# Tuning a helical minibinder against dTTP/UTP pyrophosphatase

The target, a dTTP/UTP pyrophosphatase from the Bacteroidota/Chlorobiota group: MLGNLDKYQIILASNSPRRKELMSGLGVDYVVRTLPDVDESYPADLAGAEIPEYISREKADAYRSIMQPGELLITADTIVWLDGKVLGKPEGREGAVEMLRSLSGKSHQVFTGVCLTTTEWQKSFTAASDVEFDVLSEEEIRYYVDKYQPMDKAGAYGVQEWIGYIGVKSISGSFYNIMGLPIQKLYGELKKL

The starting binder, 63 residues long: QKKKKKKEKEIIKKIIKALQKIIQYLMDWESKNEDKLSEVEKKRISKTLKILIKILKILQKLV

Predicted starting complex, target first:
């Protein structure tokens, strides 16, 4: 499938194990290529899905100097959005515990921005998913944090992990977007190339 | 004078392409070996990439 992409060398600009897993599942050949210390700041007046879309483009722009014709660069950024605020990666174990307390018993959104870039053009898009958590006990939160060490994840959780089994009551939108890459929507965009 | 400048830019363009390939090769090698690299080794590769990219950007301004 996606034979129209044979003209490209596809580059995933992410070291995220989840994004690599999802990208590999499409069955296309690609390479992983990442730059150090890419700026991920964004203007304070952006909200919701605007934020990760902007960051995905900012990431892509950092690669322009090393890109060559025939390359298709894929960049992405994912945020957890609760009560009008971005929940990033927590600071340490206690930061993760506190962040999960704030998500407990509430619904939040996960927004991902994806940017497709070649030397000739650039296109971005967004995806949104809603996630409803049940009330999580202190014991459940601390068990998850200690066992799964989610400090490298926005929102202090991975939906595919134990916390998703016991704590996520409902999802609206793509499950894979919550994992960090809206692979179904990406597939649709790749088909159009 | 203009012929000399044109030849110099063509040489610089060839160096740019070679440097781009070296940078890409190093990035690809790091990605393939990420799980085998220590934090010290990752930091050294990051520093090397930053230097090479700075050189690349300087050369790109000359053409």
């Amino acid at each position: 499938m996606l034979g129209n992409l044979d003209k490209y060398q596809i580059i995933l600009a992410s070291n995220s194990p989840r994004r690599k897993e999802l990208m590999s599942g499409l069955g296309v050949d690609y390479v992983v290529r990442t730059l150090p210390d890419v700026d991920e700041s964004y203007p304070a007046d952006l909200a919701g899905a605007e934020i990760p879309e902007y960051i995905s483009r900012e990431k892509a722009d950092a690669y322009r100097s090393i890109m060559q014709p025939g390359e298709l660069l894929i960049t992405a950024d994912t945020i957890v959005w609760l009560d009008g605020k971005v929940l990033g990666k927590p600071e340490g174990r206690e930061g993760a515990v506190e962040m999960l307390r704030s998500l407990s018993g509430k619904s939040h959104q996960v927004f991902t921005g994806v940017c497709l870039t070649t030397t000739e053009w650039q296109k971005s898009f967004t995806a949104a998913s809603d996630v409803e958590f049940d009330v999580l006990s202190e014991e459940e939160i601390r068990y998850y944090v200690d066992k799964y060490q989610p400090m490298d994840k926005a929102g202090a959780y991975g939906v595919q992990e134990w916390i998703g089994y016991i704590g996520v009551k409902s999802i609206s939108g793509s499950f894979y977007n919550i994992m960090g890459l809206p692979i179904q929507k990406l597939y649709g965009e790749l088909k159009k190339l | 004078q203009k012929k000399k400048k044109k030849k110099e830019k063509e040489i610089i363009k060839k160096i740019i392409k070679a440097l781009q390939k070296i940078i890409q090769y190093l990035m690809d090698w790091e990605s393939k070996n990420e799980d085998k690299l220590s934090e010290v080794e990752k930091k050294r590769i990051s520093k090397t990439l930053k230097i090479l990219i700075k050189i690349l950007k300087i050369l790109q301004k000359l053409v």

The site centers on the target's V32 to D37, a strand running into a loop, and on a second loop carrying S65 and I66. The target's K20 and E71 flank it. Binder helix 1 lies along the strand and reaches both loops, while helix 2 meets only the loops.

All structures and binding outcomes here are in silico predictions from a model, not measurements. Each design is built from, and compared with, the best so far, called the reference.

## Design 1

The swaps are E to L at position 34 and K to Y at position 57. Binder E34, on helix 1, forms a salt bridge with target K20, and binder K57, on helix 2, rests against target S65.

Predicted binding is sharply reduced, and the reference stands. The model cannot place this binder reliably. Leucine cannot pair with a lysine's charge, which may matter, but the tyrosine could also be responsible.

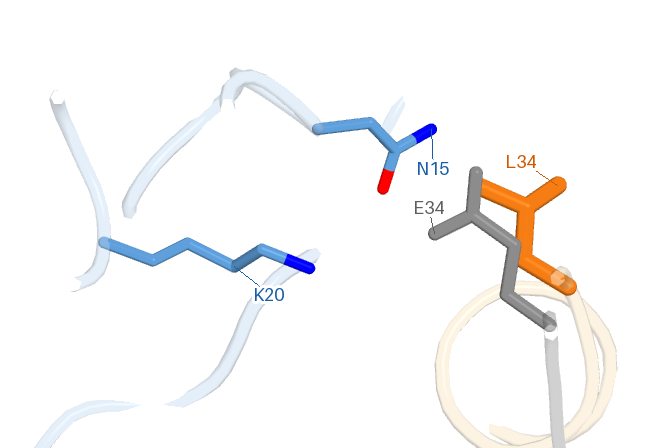
E to L at binder position 34 near target N15 and K20, with the old side chain gray, the new one orange and target residues blue. Dashes in these pictures mark polar contacts in a single prediction; some don't hold up in repeat predictions, and the text doesn't count them.

## Design 2

On helix 1, the swaps are K to Y at position 17 and D to T at position 28. Binder K17 only grazes target Q68, while binder D28 makes a salt bridge with target R33.

This design ranks higher and becomes the reference. The tyrosine lies against target Q68, which also gains contacts with binder Q20 and K21, and the threonine hydrogen-bonds to target R33. Fuller contact around that glutamine may outweigh the lost charge pair, though neither swap is isolated.

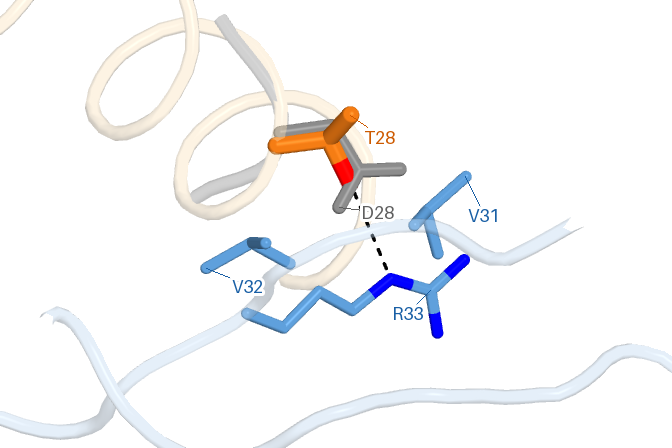
D to T at binder position 28, beside target V31, V32 and R33.

## Design 3

The swaps are I to V at position 12 and K to Q at position 32. Neither original helix 1 residue has a lasting contact with the target.

Predicted binding is essentially unchanged, so the reference is kept. The replacements also stay clear of the target, which probably explains why losing a methyl group and a charge matters so little.

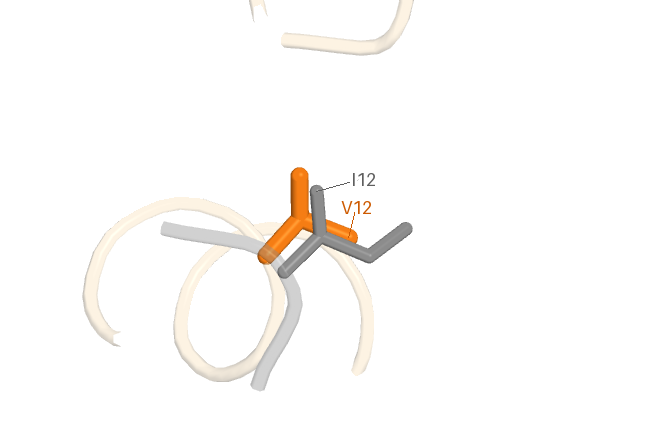
I to V at binder position 12, with no target residue near enough to draw.

## Design 4

Here helix 1 takes Q to R at position 24 and M to G at position 27. Binder Q24 leans on target R33 and hydrogen-bonds to target E71 and the I66 backbone. Binder M27 spreads across target R33, T34, L35, Y63 and I66.

The pair is expected to enhance affinity and is carried forward. The arginine lies against target R33, I66 and Q68, hydrogen-bonding to all three despite the like charge of R33. The glycine makes little contact, but binder S31 gains hydrogen bonds to target T34, and binder E34 reaches target N15. Binder Y17 and Q20 let go of target Q68.

Removing methionine plausibly lets the helix settle nearer the strand while arginine's long side chain spans the site, but their contributions cannot be separated.

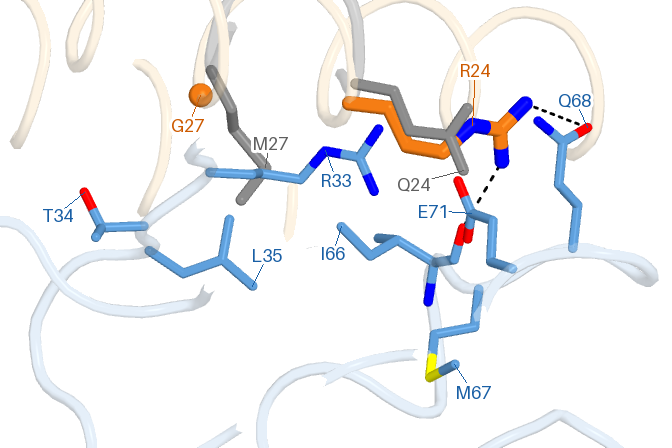
Q to R at binder position 24 and M to G at position 27, among target R33, T34, L35, I66, Q68 and E71.

## Design 5

The single swap is G to E at position 27, where the glycine skims target V32, R33 and T34.

Glutamate is predicted to be severely damaging, and glycine stays. No dependable bound structure emerges. Methionine fitted here in the earlier interface, so size alone is an incomplete explanation. The rearranged interface probably leaves little room, and burying a charge would add to the cost.

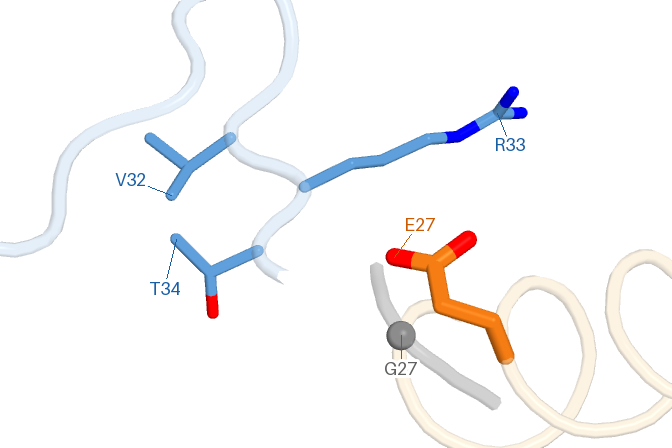
G to E at binder position 27, facing target V32, R33 and T34.

## Design 6

The swaps are Q to L at position 20 and S to D at position 46. Binder Q20 hydrogen-bonds to the backbone of target S65, and binder S46, on helix 2, brushes target P36.

The design ranks far lower and is dropped. The leucine meets target I66 and the aspartate meets target P36, but binder Q20's hydrogen bond is gone, and binder L56 and Q60 lose target S65 too. A loosened hold on that loop may be the cause, although the aspartate could also be repelled by target D37.

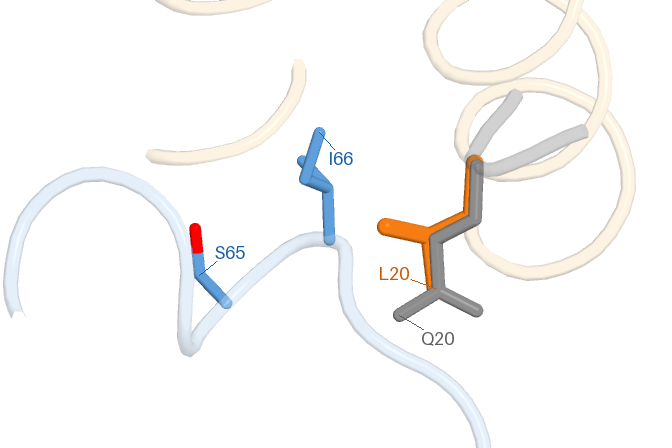
Q to L at binder position 20, beside target S65 and I66.

## Design 7

The only swap is S to N at position 31. The serine sits against target V32 and hydrogen-bonds to target T34, including its backbone.

Predicted binding is improved, giving a new reference. Asparagine keeps the V32 contact and a hydrogen bond to T34. Nearby, binder G27 forms a backbone-to-backbone hydrogen bond with target T34, binder E34 hydrogen-bonds to target N15, and binder Q20 touches target I66. The longer polar side chain seems to seat the helix better along the strand.

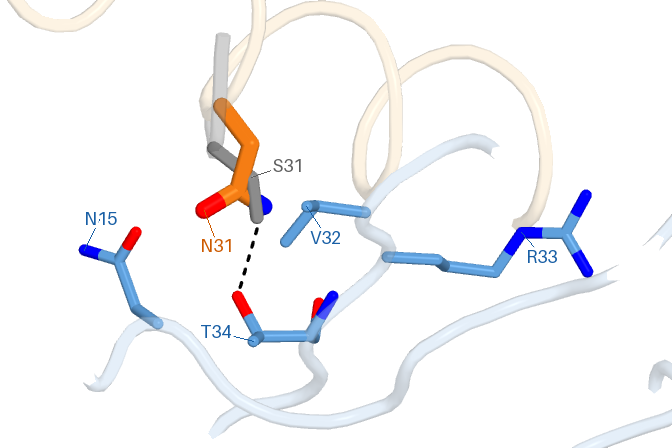
S to N at binder position 31, with target N15, V32, R33 and T34.

## Design 8

The swaps are R to E at position 24, N to I at position 31, E to I at position 34 and Q to S at position 60. On the target, the arginine contacts R33, I66 and Q68, and the asparagine V32 and T34. The glutamate bonds to N15 and K20, and the glutamine to the S65 backbone.

The set is expected to reduce affinity greatly and is discarded. Its placement on the target is uncertain. Glutamate might seem a natural partner for target R33, but it cannot donate arginine's hydrogen bonds, and the isoleucine side chains form none. No single swap can be blamed.

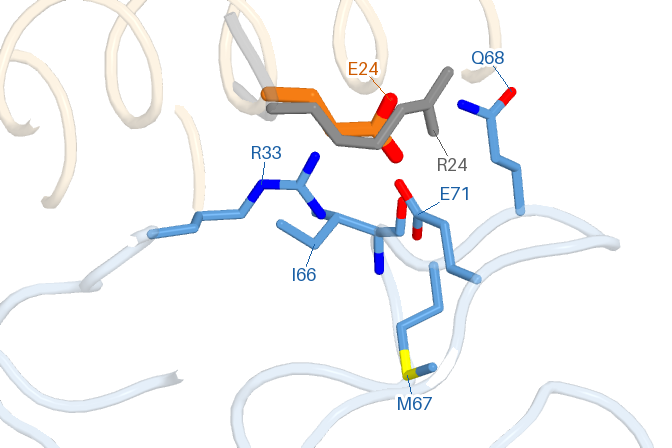
R to E at binder position 24, overlaid on the reference pose near target R33, I66, Q68 and E71.

## Design 9

This design combines Y to D at position 25 with K to Q at position 32. Neither original residue touches the target consistently.

It ranks lower, leaving the reference in place. The aspartate makes no steady contact and the glutamine just reaches target V31, yet binder G27 loses its backbone bond to target T34. Since the glutamine was tolerated in design 3, suspicion falls on the aspartate, which favors helices poorly. The direct contacts do not explain the loss.

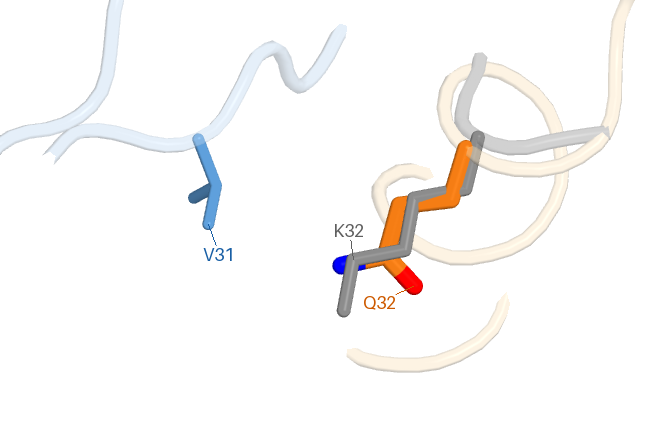
K to Q at binder position 32, near target V31.

## Design 10

The swaps are R to L at position 24, S to N at position 46, K to S at position 50 and L to E at position 56. On the target, the arginine spans R33, I66 and Q68, and the serine grazes P36. The lysine lies on P36 and pairs with D37, and the leucine rests on S65.

Predicted binding is greatly reduced, and no swap is kept. The model finds no convincing bound arrangement. Giving up the arginine's hydrogen bonds and the lysine's salt bridge together probably weakens both helices' hold, though the individual costs are unknown.

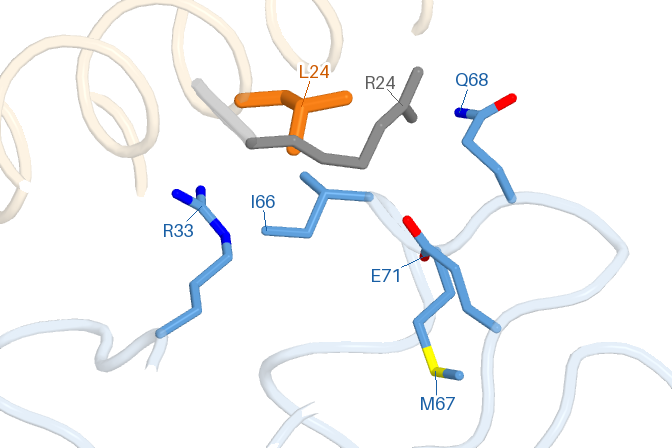
R to L at binder position 24, among target R33, I66, Q68 and E71.

## Design 11

Helix 2 takes S to K at position 46 and I to L at position 53. The serine has only a glancing contact with target P36, while the isoleucine sits against target L35 and P36.

Both are predicted to be tolerated together, with no clear gain, so the reference remains. Each replacement reproduces the old contacts. This nonpolar patch apparently accepts either branched shape.

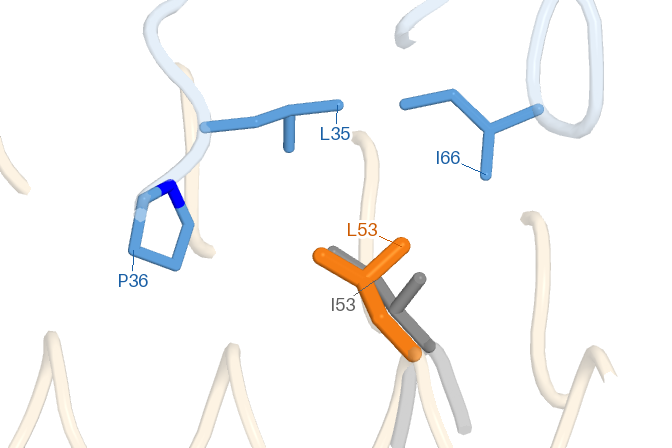
I to L at binder position 53, with target L35, P36 and I66.

## Design 12

The swaps are G to K at position 27, T to K at position 28, N to T at position 31 and L to V at position 49. On the target, the glycine and asparagine hydrogen-bond to T34, and the old threonine to R33. These last two also touch V32 and V31 respectively, and the leucine covers P36.

The combination ranks far lower and is set aside. There is no trustworthy complex to inspect. Two long, positive side chains could crowd the strand and repel target R33, consistent with design 5, but the other swaps may contribute.

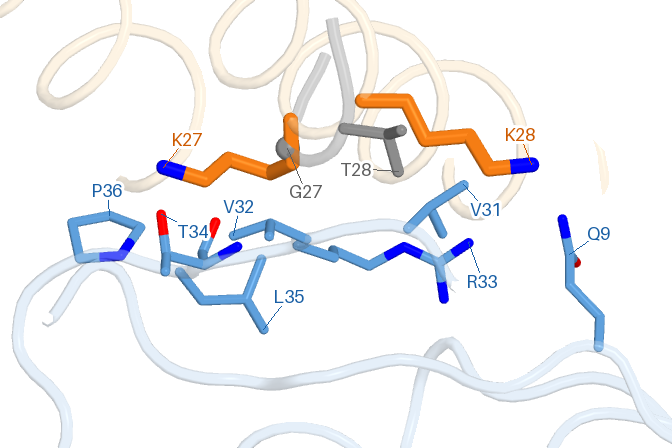
G to K at binder position 27 and T to K at position 28, overlaid on the reference pose along target V31 to P36.

## Design 13

The lone swap is N to G at position 31. The asparagine touches target V32 and hydrogen-bonds to target T34.

The swap is expected to reduce affinity, so asparagine stays. Glycine has only faint contact with target N15, V32 and T34. Binder E34 still touches target N15 but loses its hydrogen bond there and its salt bridge with target K20. In this setting, the asparagine appears to support a small polar network.

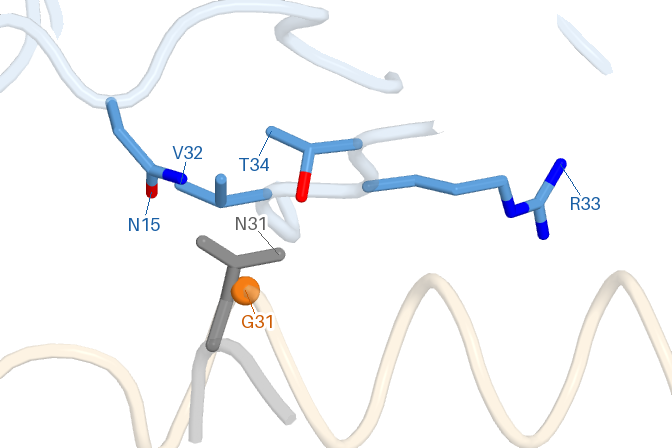
N to G at binder position 31, near target N15, V32, R33 and T34.

## Design 14

The swaps are K to N at position 3, A to P at position 18, G to A at position 27 and K to R at position 50. The first two positions make no steady target contact. The glycine bonds to the backbone of target T34, and the lysine at 50 engages target P36 and D37.

Predicted binding is about the same, and the reference is retained. Alanine touches target R33 in place of the backbone bond, arginine preserves the lysine's contacts and salt bridge, and binder Q60 settles against target S65. Both interface swaps are conservative, which may explain the result. Even the proline, normally disruptive in a helix, shows no net cost in this combination.

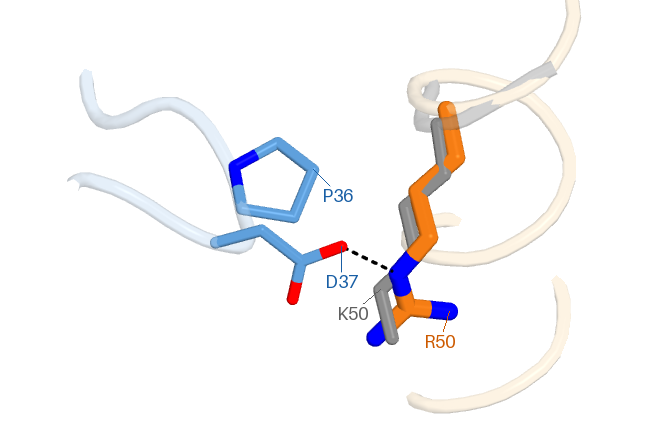
K to R at binder position 50, beside target P36 and D37.

## Design 15

The swap is K to Q at position 32, this time alone. The lysine has no persistent target contact.

Predicted binding is effectively unchanged, and the swap is not kept. The glutamine merely brushes target V31. This points more firmly to the aspartate as the liability in design 9.

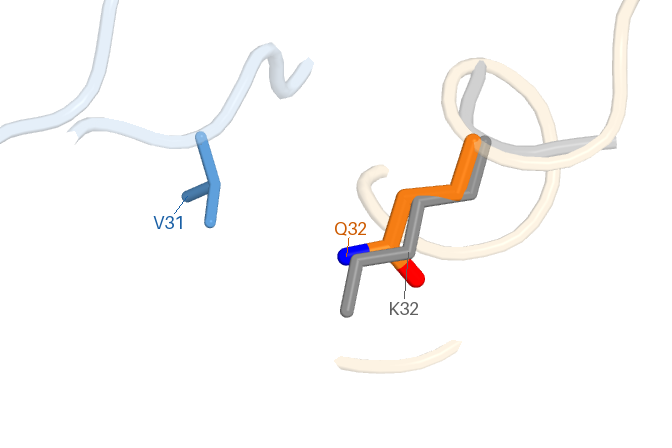
K to Q at binder position 32, alongside target V31.

## Design 16

Helix 1 takes E to F at position 30, N to G at position 31, K to Q at position 32 and E to Y at position 34. Binder E30 and K32 have no steady target contacts. Binder N31 engages target V32 and T34, and binder E34 bonds to target N15 and K20.

The set is predicted to be advantageous and becomes the reference. Both aromatic rings lie against target T34, and the tyrosine also covers target N15. The glycine makes little contact, while the glutamine now rests on target V31 and hydrogen-bonds to the V32 backbone. Binder D35 takes over the salt bridge with target K20.

Alone, the glycine ranked lower and the glutamine made no difference. The gain therefore probably involves the rings, which may replace the polar network while glycine gives them room.

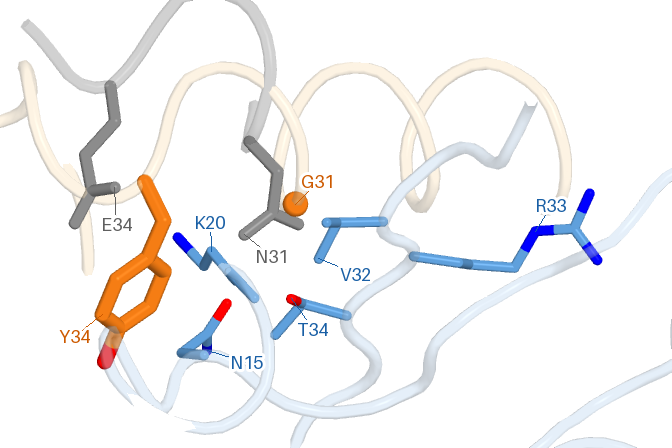
N to G at binder position 31 and E to Y at position 34, with target N15, K20, V32, R33 and T34.

## Design 17

The swaps are T to Q at position 28 and Q to L at position 32. Both original residues touch target V31. The threonine hydrogen-bonds to target R33, and the glutamine to the backbone of target V32.

This pair is predicted to be strongly damaging and is not adopted. The new glutamine keeps the threonine's contacts, and binder G31 gains a backbone bond to target K20, but the leucine scarcely reaches target V32. Binder F30 and Y34 lose target T34, and binder K50 no longer lies against target D37. Either the longer side chain at 28 or the missing hydrogen bond at 32 could have shifted the helix.

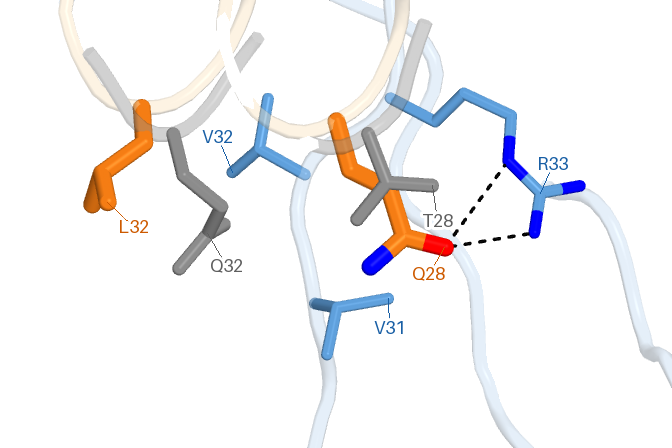
T to Q at binder position 28 and Q to L at position 32, beside target V31, V32 and R33.

## What this target asks of a binder

Design 16 is the best overall, ranking far higher than the start with a confidently modeled interface. It carries the swaps to Y17, R24, G27, T28, F30, G31, Q32 and Y34.

Its sequence: QKKKKKKEKEIIKKIIYALQKIIRYLGTWFGQNYDKLSEVEKKRISKTLKILIKILKILQKLV

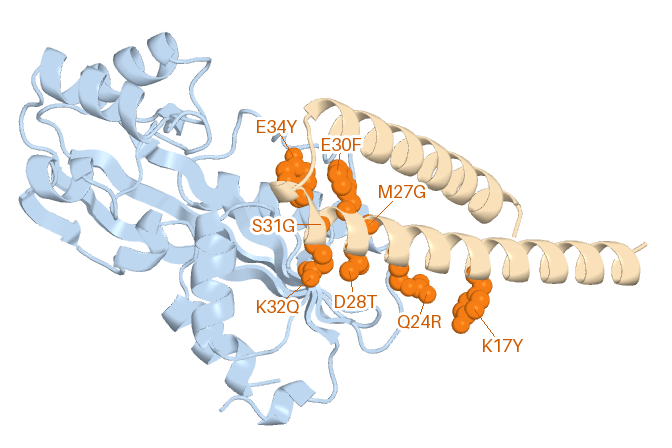
The final complex, with the target pale blue, the binder pale orange and side chains that differ from the start as orange spheres.

The predictions favor a helix lying close along the target's V31 to T34. Binder position 27 suits glycine, whose backbone bonds to target T34, though alanine appears tolerated. Positions 28 and 32 suit threonine and glutamine, which hydrogen-bond to target R33 and V32. Aromatic rings at binder 30 and 34 cover target T34 and N15, with binder D35 pairing with target K20. Position 31 depends on its neighbors: asparagine is favored without the rings, while glycine is accommodated alongside them.

At the target's S65 to Q68 loop, the predictions favor long hydrogen-bond donors, binder Q20 and R24, with nonpolar I23 against target I66. On helix 2, they favor branched nonpolar residues at 49 and 53 over target L35 and P36, and lysine or arginine at 50 for target D37.

They argue against a long, charged side chain at binder position 27 and, less directly, aspartate at 25. Aliphatic replacements for the polar residues at 20, 24, 32 or 34 are also best avoided, although each appeared only alongside other swaps in designs that ranked far lower.